# Fitting a nanobody to a winged helix-turn-helix regulator

A phenylalanine, set beside a methionine on a helix, is the landmark of this site, with short strands and a charged loop nearby. The target is a winged helix-turn-helix transcriptional regulator from a Candidatus Saccharibacteria bacterium, possibly just one domain of it.

Target sequence: MIKTNNVEILKALADETRLRLLSKIVDSKRPTLTCEIIDSCASFLELSQPTISHHINKLVLAGILNEHKQSKQKAYTLNFMLLESIGIDIAKLSNQ

Starting nanobody (VHH): QVQLQESGGGLVQPGGSLRLSCSASGSVGIINEMGWYRQALGKQRELVANIMGLTLIYYIDSVKGRFTISRDNAKNMVYLQMNSLKPEDTAVYFCNADIIRRDNRRIIDEYWGQGTQVTVSS

The two are predicted to dock like this:
């Protein structure tokens, strides 16, 4: 069994761009972000798609996002229970 | 391997109340999110209310103050208390959940119930 330790989770959260991305998921009122939303987030954050994909990958590797397919698009679901299990209130943290 | 089952729908007069229940059964892992959607005849399915994690609750504006979502984590249940019902609340209500697998906590699967009819008419 591979466990993501708390330090790696905190390192993945310690970035302004990643926190703004997670805020977008929280504000969408659904736990899942699609590739279409990612493109909207790239435009909104004034970042390139490779840059946004890099940040998403860091969140996936830490277990904060679950990558899966939805139709022919990649989708990412925020793991609220992981964050709550280590005492993180993502709605407060991502809202600054 | 997980089944969501709604109950509590029915016919009620305007101003009345109903309580919907949704149970998760089978190989239920860790519930990441549970919520309620509704679909009126000829309309798209829309989110009504959900609980993300244990504490983050959302309602659409048209039901705020009238509907209350709650979750019993120990029983794998979610509830929707619907008060002050209006004819515009008439719809099939569907339970939805994202559930994290216990054997691999990086995997989250989505499940839907079959729906329960709520009809508000005088």
């Amino acid at each position: 069994m591979i466990k993501t330790n708390n330090v790696e989770i905190l390192k993945a959260l310690a970035d302004e761009t990643r926190l703004r991305l997670l805020s977008k998921i929280v504000d969408s009122k659904r736990p899942t972000l699609t590739c279409e939303i990612i493109d909207s987030c790239a435009s909104f954050l004034e970042l390139s798609q490779p840059t946004i994909s890099h940040h998403i990958n860091k969140l996936v590797l830490a277990g904060i996002l679950n990558e899966h397919k939805q139709s022919k698009q990649k989708a990412y679901t925020l793991n609220f229970m992981l964050l709550e299990s280590i005492g993180i209130d993502i709605a407060k943290l991502s809202n600054q | 391997q997980v089944q969501l089952q709604e109950s509590g729908g029915g016919l009620v007069q305007p101003g009345g109340s109903l309580r919907l229940s949704c149970s998760a059964s089978g190989s239920v892992g860790i519930i990441n999110e549970m919520g309620w959607y509704r679909q009126a005849l000829g309309k798209q399915r829309e989110l009504v209310a959900n609980i993300m994690g244990l504490t983050l609750i959302y309602y659409i504006d048209s039901v705020k103050g009238r509907f209350t979502i709650s979750r019993d984590n120990a029983k794998n249940m979610v509830y929707l208390q619907m008060n002050s019902l209006k004819p515009e609340d008439t719809a099939v209500y569907f339970c939805n959940a994202d559930i994290i697998r216990r054997d691999n906590r990086r995997i989250i699967d989505e499940y839907w119930g079959q729906g329960t009819q709520v009809t508000v008419s005088s």

Every structure and outcome here comes from computation, and none from an experiment. Each candidate alters the best nanobody so far, the incumbent, and is compared with it. Numbering runs sequentially along each chain, without an antibody scheme.

## 1. What happens with arginine in place of Ile31 and glutamine in place of Glu33?

The modelled interface deteriorates sharply. In the incumbent's CDR1, Ile31 grazes the target's Met81 and Glu33 rests on its Pro31. The candidate adds a positive charge, removes a negative one and has no reliable placement on the target, so neither change can be singled out.

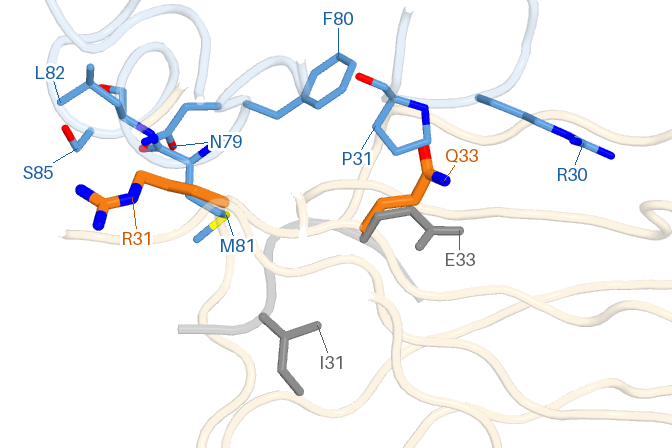
Arg31 and Gln33 are overlaid on the incumbent's pose near the target's Pro31 and Met81, with old side chains gray, new ones orange and target residues blue. Dashes in these pictures mark polar contacts in a single prediction; the text goes by what most predictions agree on, which may be fewer bonds.

## 2. How does the nanobody fare with lysine in place of Gly53 and phenylalanine in place of Tyr58?

It is far less likely to bind, by the model, which cannot settle on a pose. In CDR2, Gly53 brushes the target's Phe80, Met81 and Glu84, while Tyr58 lies against its Lys29. Lysine may crowd the helix, but the loss of tyrosine's hydroxyl is not tested separately.

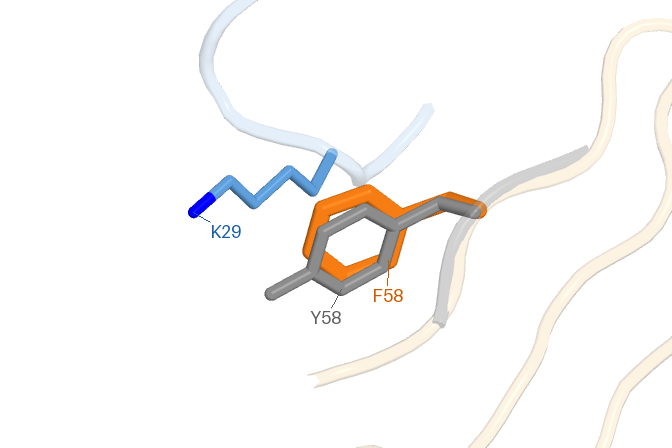
Phenylalanine in place of Tyr58 is overlaid on the incumbent's pose beside the target's Lys29.

## 3. What comes of valine in place of Ile30 and glycine in place of Leu56?

The modelled interface deteriorates. Valine keeps CDR1's contact with the target's Met81, but glycine gives up Leu56's packing on the target's Phe80. Elsewhere, the nanobody's Arg105 newly meets the target's Leu82. The missing leucine is a plausible cost, though the changes come together.

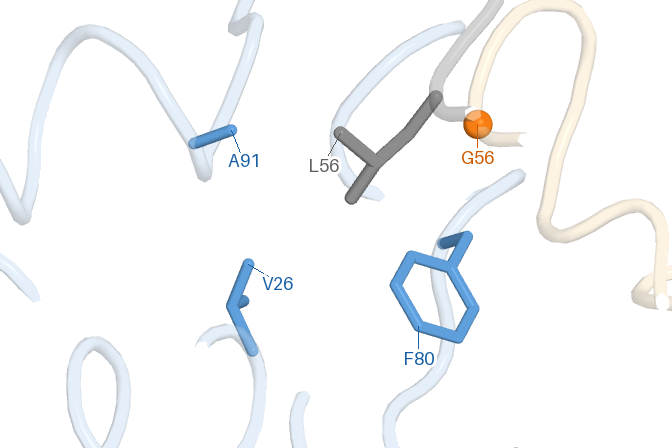
Glycine in place of Leu56 is shown with the target's Val26, Phe80 and Ala91.

## 4. What does tyrosine in place of Gly53 do?

Alone, it makes the nanobody much less likely to bind, by the model, and no dependable pose remains. Glycine has no side chain and permits backbone angles that other residues resist. A tyrosine here probably collides with the target's helix around Phe80 and Met81, or strains CDR2.

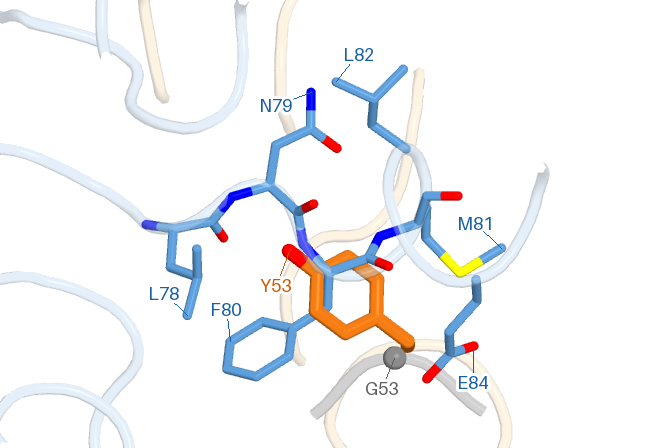
Tyrosine in place of Gly53 is overlaid on the incumbent's pose near the target's Phe80, Met81 and Glu84.

## 5. What is the effect of phenylalanine in place of Leu56?

The candidate is less likely to bind, by the model. Leucine packs on the target's Phe80, and the ring keeps that contact while also reaching the target's Val26, Ile90 and Ala91. The contacts do not explain the decline, but they show that touching more hydrophobic surface need not help.

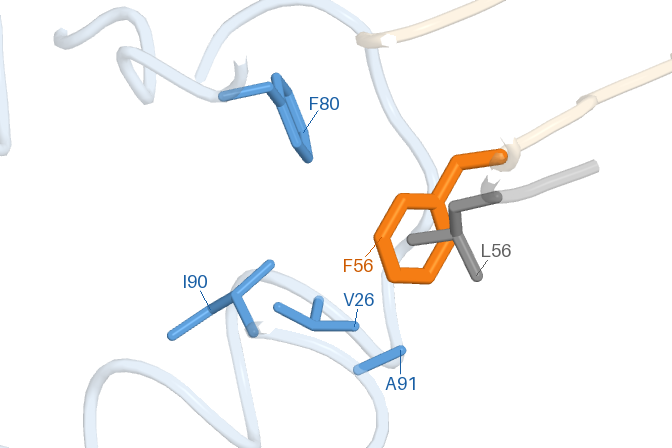
Phenylalanine in place of Leu56 sits among the target's Val26, Phe80, Ile90 and Ala91.

## 6. What about arginine in place of Leu54?

The modelled interface is about as good as before, so the incumbent stays. Both CDR2 residues lie against the target's Met81 and Glu84 and hydrogen-bond to Glu84 through their own backbone. Arginine's long stem seems to stand in for leucine. Its added salt bridge to Glu84 brings no evident gain, perhaps because water competes for both charges.

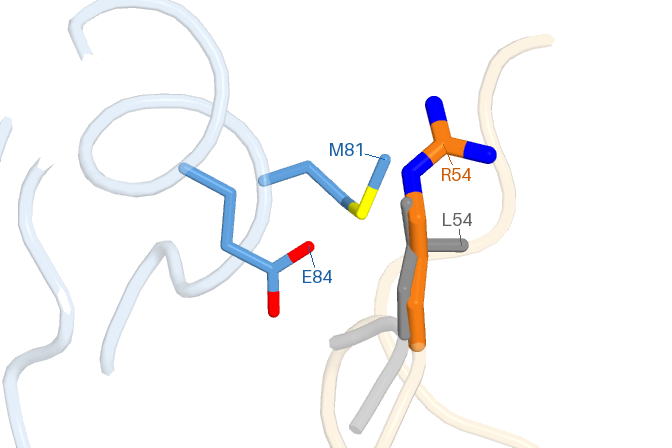
Arginine in place of Leu54 is shown with the target's Met81 and Glu84.

## 7. How does leucine in place of Ile100 compare?

By the model, binding is about equally likely, and isoleucine is retained. This CDR3 residue packs on the target's Met81, and leucine does the same while also touching the target's Asn79. The two are alike in size and hydrophobicity, and the branch point apparently matters little here.

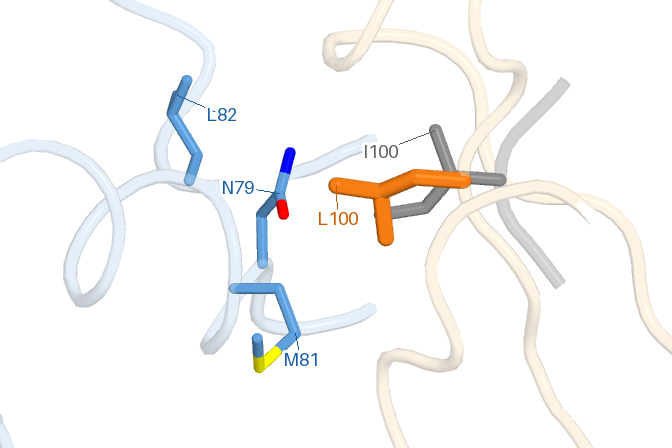
Leucine in place of Ile100 is shown with the target's Asn79, Met81 and Leu82.

## 8. What follows from valine in place of Ile30 and methionine in place of Gly53?

The modelled interface deteriorates severely, leaving no trustworthy pose. Both original residues face the target's Met81. Valine at position 30 is compatible with a pose in candidate 3, so suspicion falls on methionine, which may be too bulky for the glycine's spot despite its flexibility.

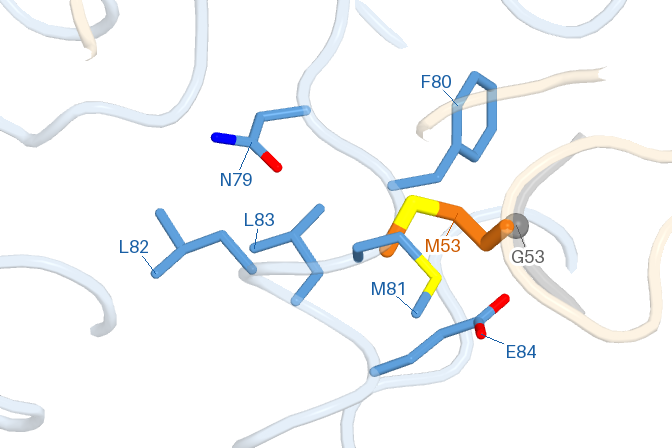
Methionine in place of Gly53 is overlaid on the incumbent's pose near the target's Phe80, Met81 and Glu84.

## 9. What happens with tryptophan in place of Glu33 and isoleucine in place of Met52?

Binding becomes far less likely, by the model, and the placement is uncertain. Glu33 sits on the target's Pro31, while Met52 spans the target's Lys29, Arg30 and Phe80. A large ring or a stiffer, branched side chain could each disturb this junction of loop and helix.

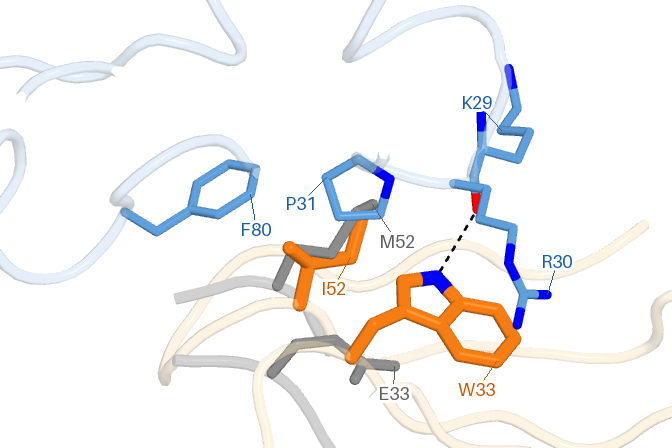
Trp33 and Ile52 are shown with the target's Lys29, Arg30, Pro31 and Phe80.

## 10. What does valine in place of Ile108 do?

The modelled interface improves, and this candidate becomes the incumbent. Isoleucine packs on the target's Asn66, Thr77 and Asn79. Valine trades Asn79 for His68, and its backbone now hydrogen-bonds to the backbone of the target's Glu67 and Lys69. The nanobody's Arg106 pairs with Glu67 too. Valine suits strands, and its smaller size may let CDR3 lie closer along the target's strand edge.

The nanobody's Thr55 also gains a hydrogen bond to the target's Glu84, and Ile100 meets the target's Asn66. Met52 and Leu54 lose their packing on the target's Lys29 and Glu84, respectively.

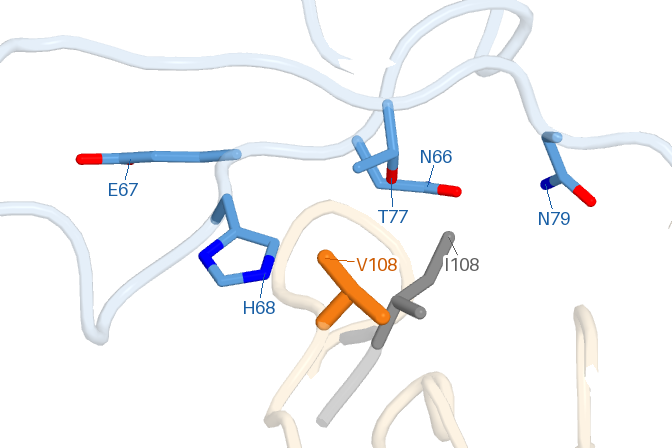
Valine in place of Ile108 is shown with the target's Asn66, Glu67, His68 and Thr77.

## 11. What comes of glutamine in place of Asn32 and arginine in place of Asp98?

The candidate is much less likely to bind, by the model, with no convincing pose. Asn32 in CDR1 hydrogen-bonds to the target's backbone at Leu78, Phe80 and Met81, an arrangement that a longer amide could overshoot. Asp98 in CDR3 only skims the target's His68 and Thr77, but reversing its charge may also contribute.

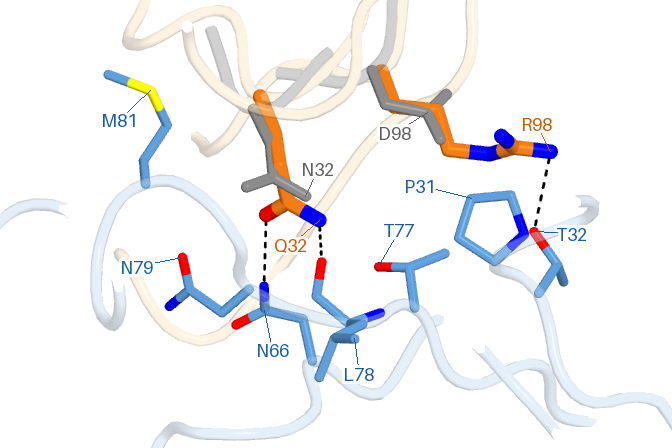
Gln32 and Arg98 are shown with the target's Thr77, Leu78, Asn79 and Met81.

## 12. How does the nanobody fare with tryptophan in place of Ile30 and aspartate in place of Gly53?

Its modelled interface deteriorates greatly, and no pose is credible. Tryptophan adds bulk where Ile30 meets the target's Met81, and aspartate puts a negative charge near the target's Glu84. Either could be responsible, though every replacement of Gly53 so far accompanies such a collapse.

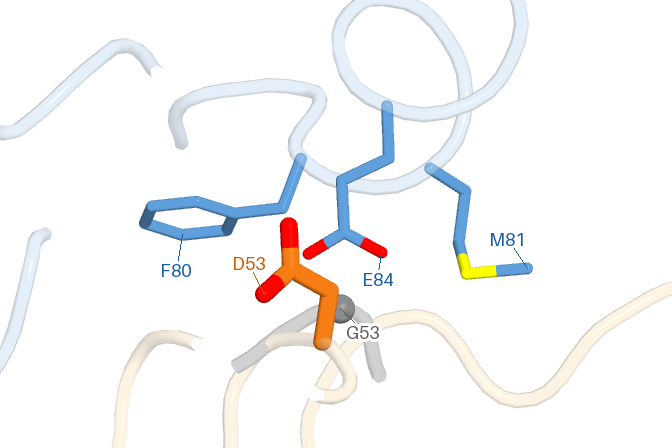
Aspartate in place of Gly53 is overlaid on the incumbent's pose near the target's Phe80, Met81 and Glu84.

## 13. What about leucine in place of Gly53 and asparagine in place of Val108?

This pair leaves the nanobody far less likely to bind, by the model, and without a reliable pose. Leucine may crowd the target's helix. Asparagine is more polar and less inclined to form strands than valine, which packs on the target's Asn66, His68 and Thr77. Their separate effects are unknown.

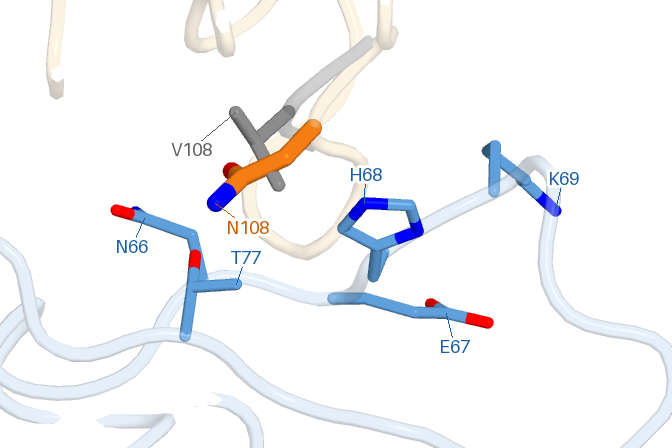
Asparagine in place of Val108 is overlaid on the incumbent's pose near the target's Asn66, His68 and Thr77.

## 14. What follows from arginine in place of Asn32 and serine in place of Asn50?

The modelled interface deteriorates drastically, and the pose becomes uncertain. Asn50 in CDR2 hardly reaches the target's Pro31, whereas Asn32 is closely bonded to the target's backbone. As with glutamine, a longer side chain at position 32 seems the likelier problem, although neither replacement is tested alone.

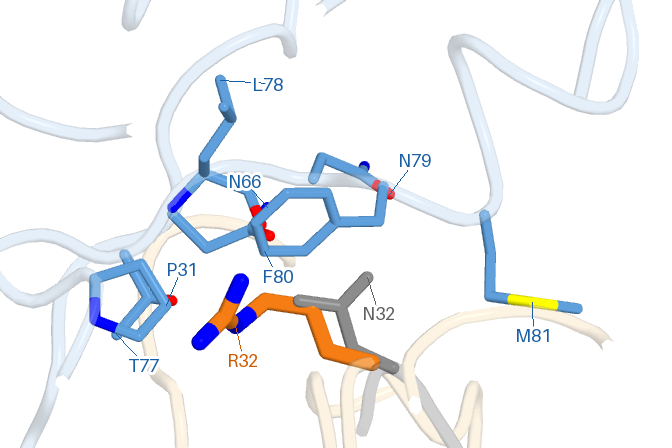
Arginine in place of Asn32 is overlaid on the incumbent's pose near the target's Leu78, Phe80 and Met81.

## 15. What is the effect of glutamine in place of Glu33 and proline in place of Arg105?

The candidate is more likely to bind, by the model, and both changes carry forward. Glutamine packs on the target's Pro31, which glutamate now only grazes, and the nanobody's Leu47 gains contact with the target's Lys29. Proline keeps the backbone hydrogen bond to the target's Asn66 and may stiffen CDR3 usefully.

The credit cannot be divided. Still, glutamine's acceptability here points to Arg31 as the trouble in candidate 1, albeit in a different background.

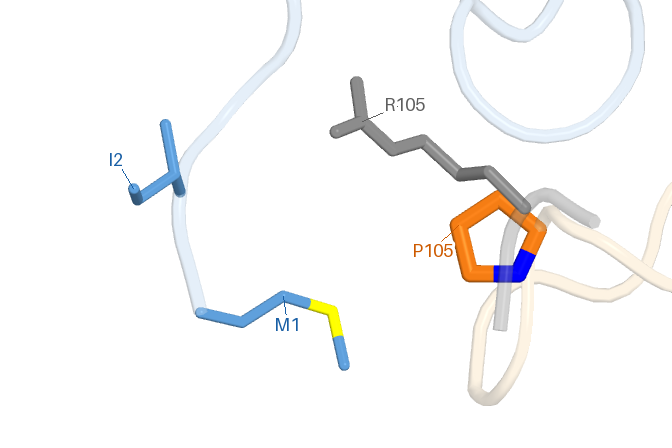
Proline in place of Arg105 is shown with the target's Met1 and Ile2.

## 16. What happens with arginine in place of Leu56?

The modelled interface improves, making this the incumbent. Leucine packs on the target's Phe80 and Ala91, whereas arginine hydrogen-bonds to the target's backbone at Val26 and Ser28. Its long reach and donor-rich tip suit exposed loop carbonyls, offering something glycine and phenylalanine cannot.

The rest of that loop is engaged more fully too. The nanobody's Tyr37 hydrogen-bonds to the target's Arg30, while Asn50 bonds to the backbone of the target's Lys29 and Met52 packs against that lysine again.

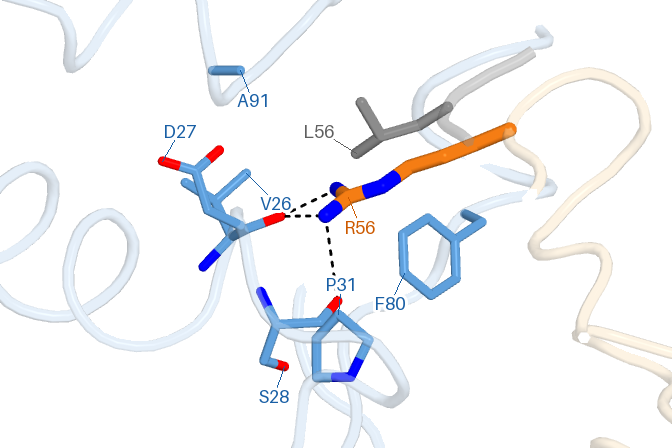
Arginine in place of Leu56 is shown with the target's Val26, Asp27, Ser28 and Phe80.

## 17. What does alanine in place of Leu54 do?

It makes binding less likely, by the model. The backbone hydrogen bond to the target's Glu84 survives, but packing on Met81 disappears. The nanobody also loses hydrogen bonds from Tyr37 and Asn96 to the target's Arg30, and from Arg56 to its Ser28. Since arginine is tolerated at position 54, length enough to reach Met81 appears to steady the pose.

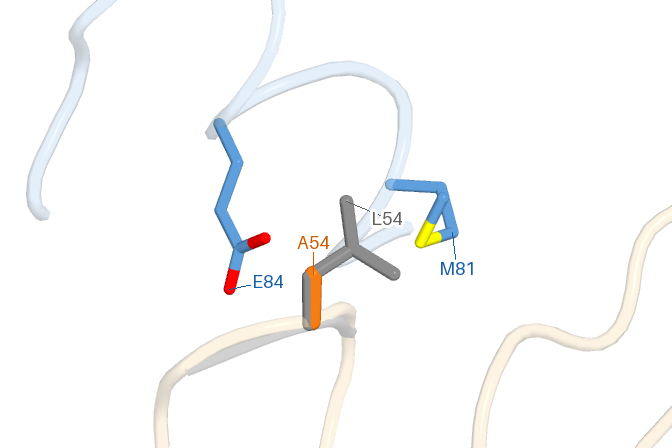
Alanine in place of Leu54 is shown with the target's Met81 and Glu84.

## 18. What comes of proline in place of Arg56?

The modelled interface deteriorates heavily, with no dependable pose. Proline cannot donate arginine's hydrogen bonds to the target's Val26 and Ser28. Leucine holds a pose without them, however, so proline's rigid ring probably distorts CDR2 as well.

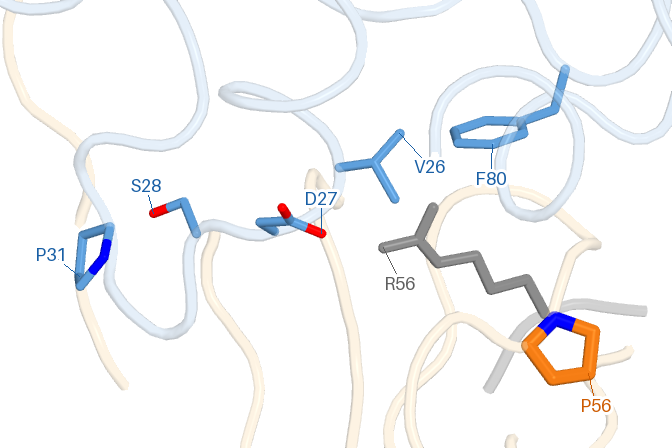
Proline in place of Arg56 is overlaid on the incumbent's pose near the target's Val26, Ser28 and Phe80.

## What does this target want from a binder?

The best design is candidate 16, which carries Gln33, Arg56, Pro105 and Val108. By the model, it is far more likely to bind than the starting nanobody, and its interface is predicted with confidence.

Final sequence: QVQLQESGGGLVQPGGSLRLSCSASGSVGIINQMGWYRQALGKQRELVANIMGLTRIYYIDSVKGRFTISRDNAKNMVYLQMNSLKPEDTAVYFCNADIIRRDNPRIVDEYWGQGTQVTVSS

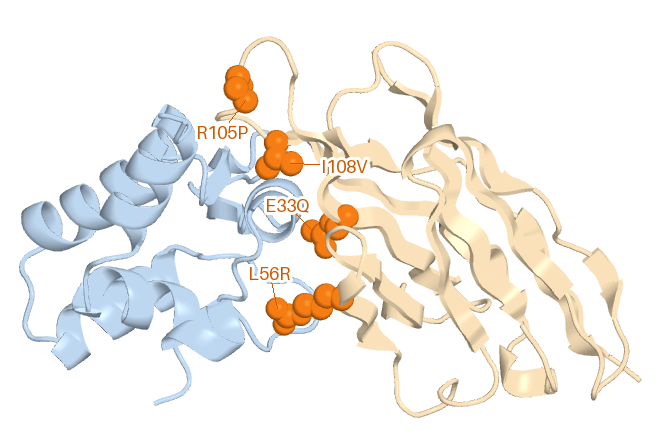
The final complex has the target in pale blue, the nanobody in pale orange and the side chains that differ from the start as orange spheres.

At the target's helix, the predictions favor a short amide at binder position 32 to bond with the backbone, glycine at 53, and a side chain at 54 long enough to pack on Met81. Along the target's strand, they favor valine at binder position 108, with CDR3 pairing backbone to backbone with Glu67 and Lys69. Proline at 105 is favored together with glutamine at 33.

At the target's charged loop, the predictions favor arginine at binder position 56, donating hydrogen bonds to the backbone. The target's Arg30 ends up with hydrogen bonds to the nanobody's Tyr37 and Asn96 and salt bridges to its Asp98 and Glu110, though no candidate tests these partners individually.

The predictions argue against replacing the nanobody's Gly53, trimming Leu54 to alanine, or putting phenylalanine or proline at 56. With less certainty, they also discourage glycine at 56 and a longer side chain at 32.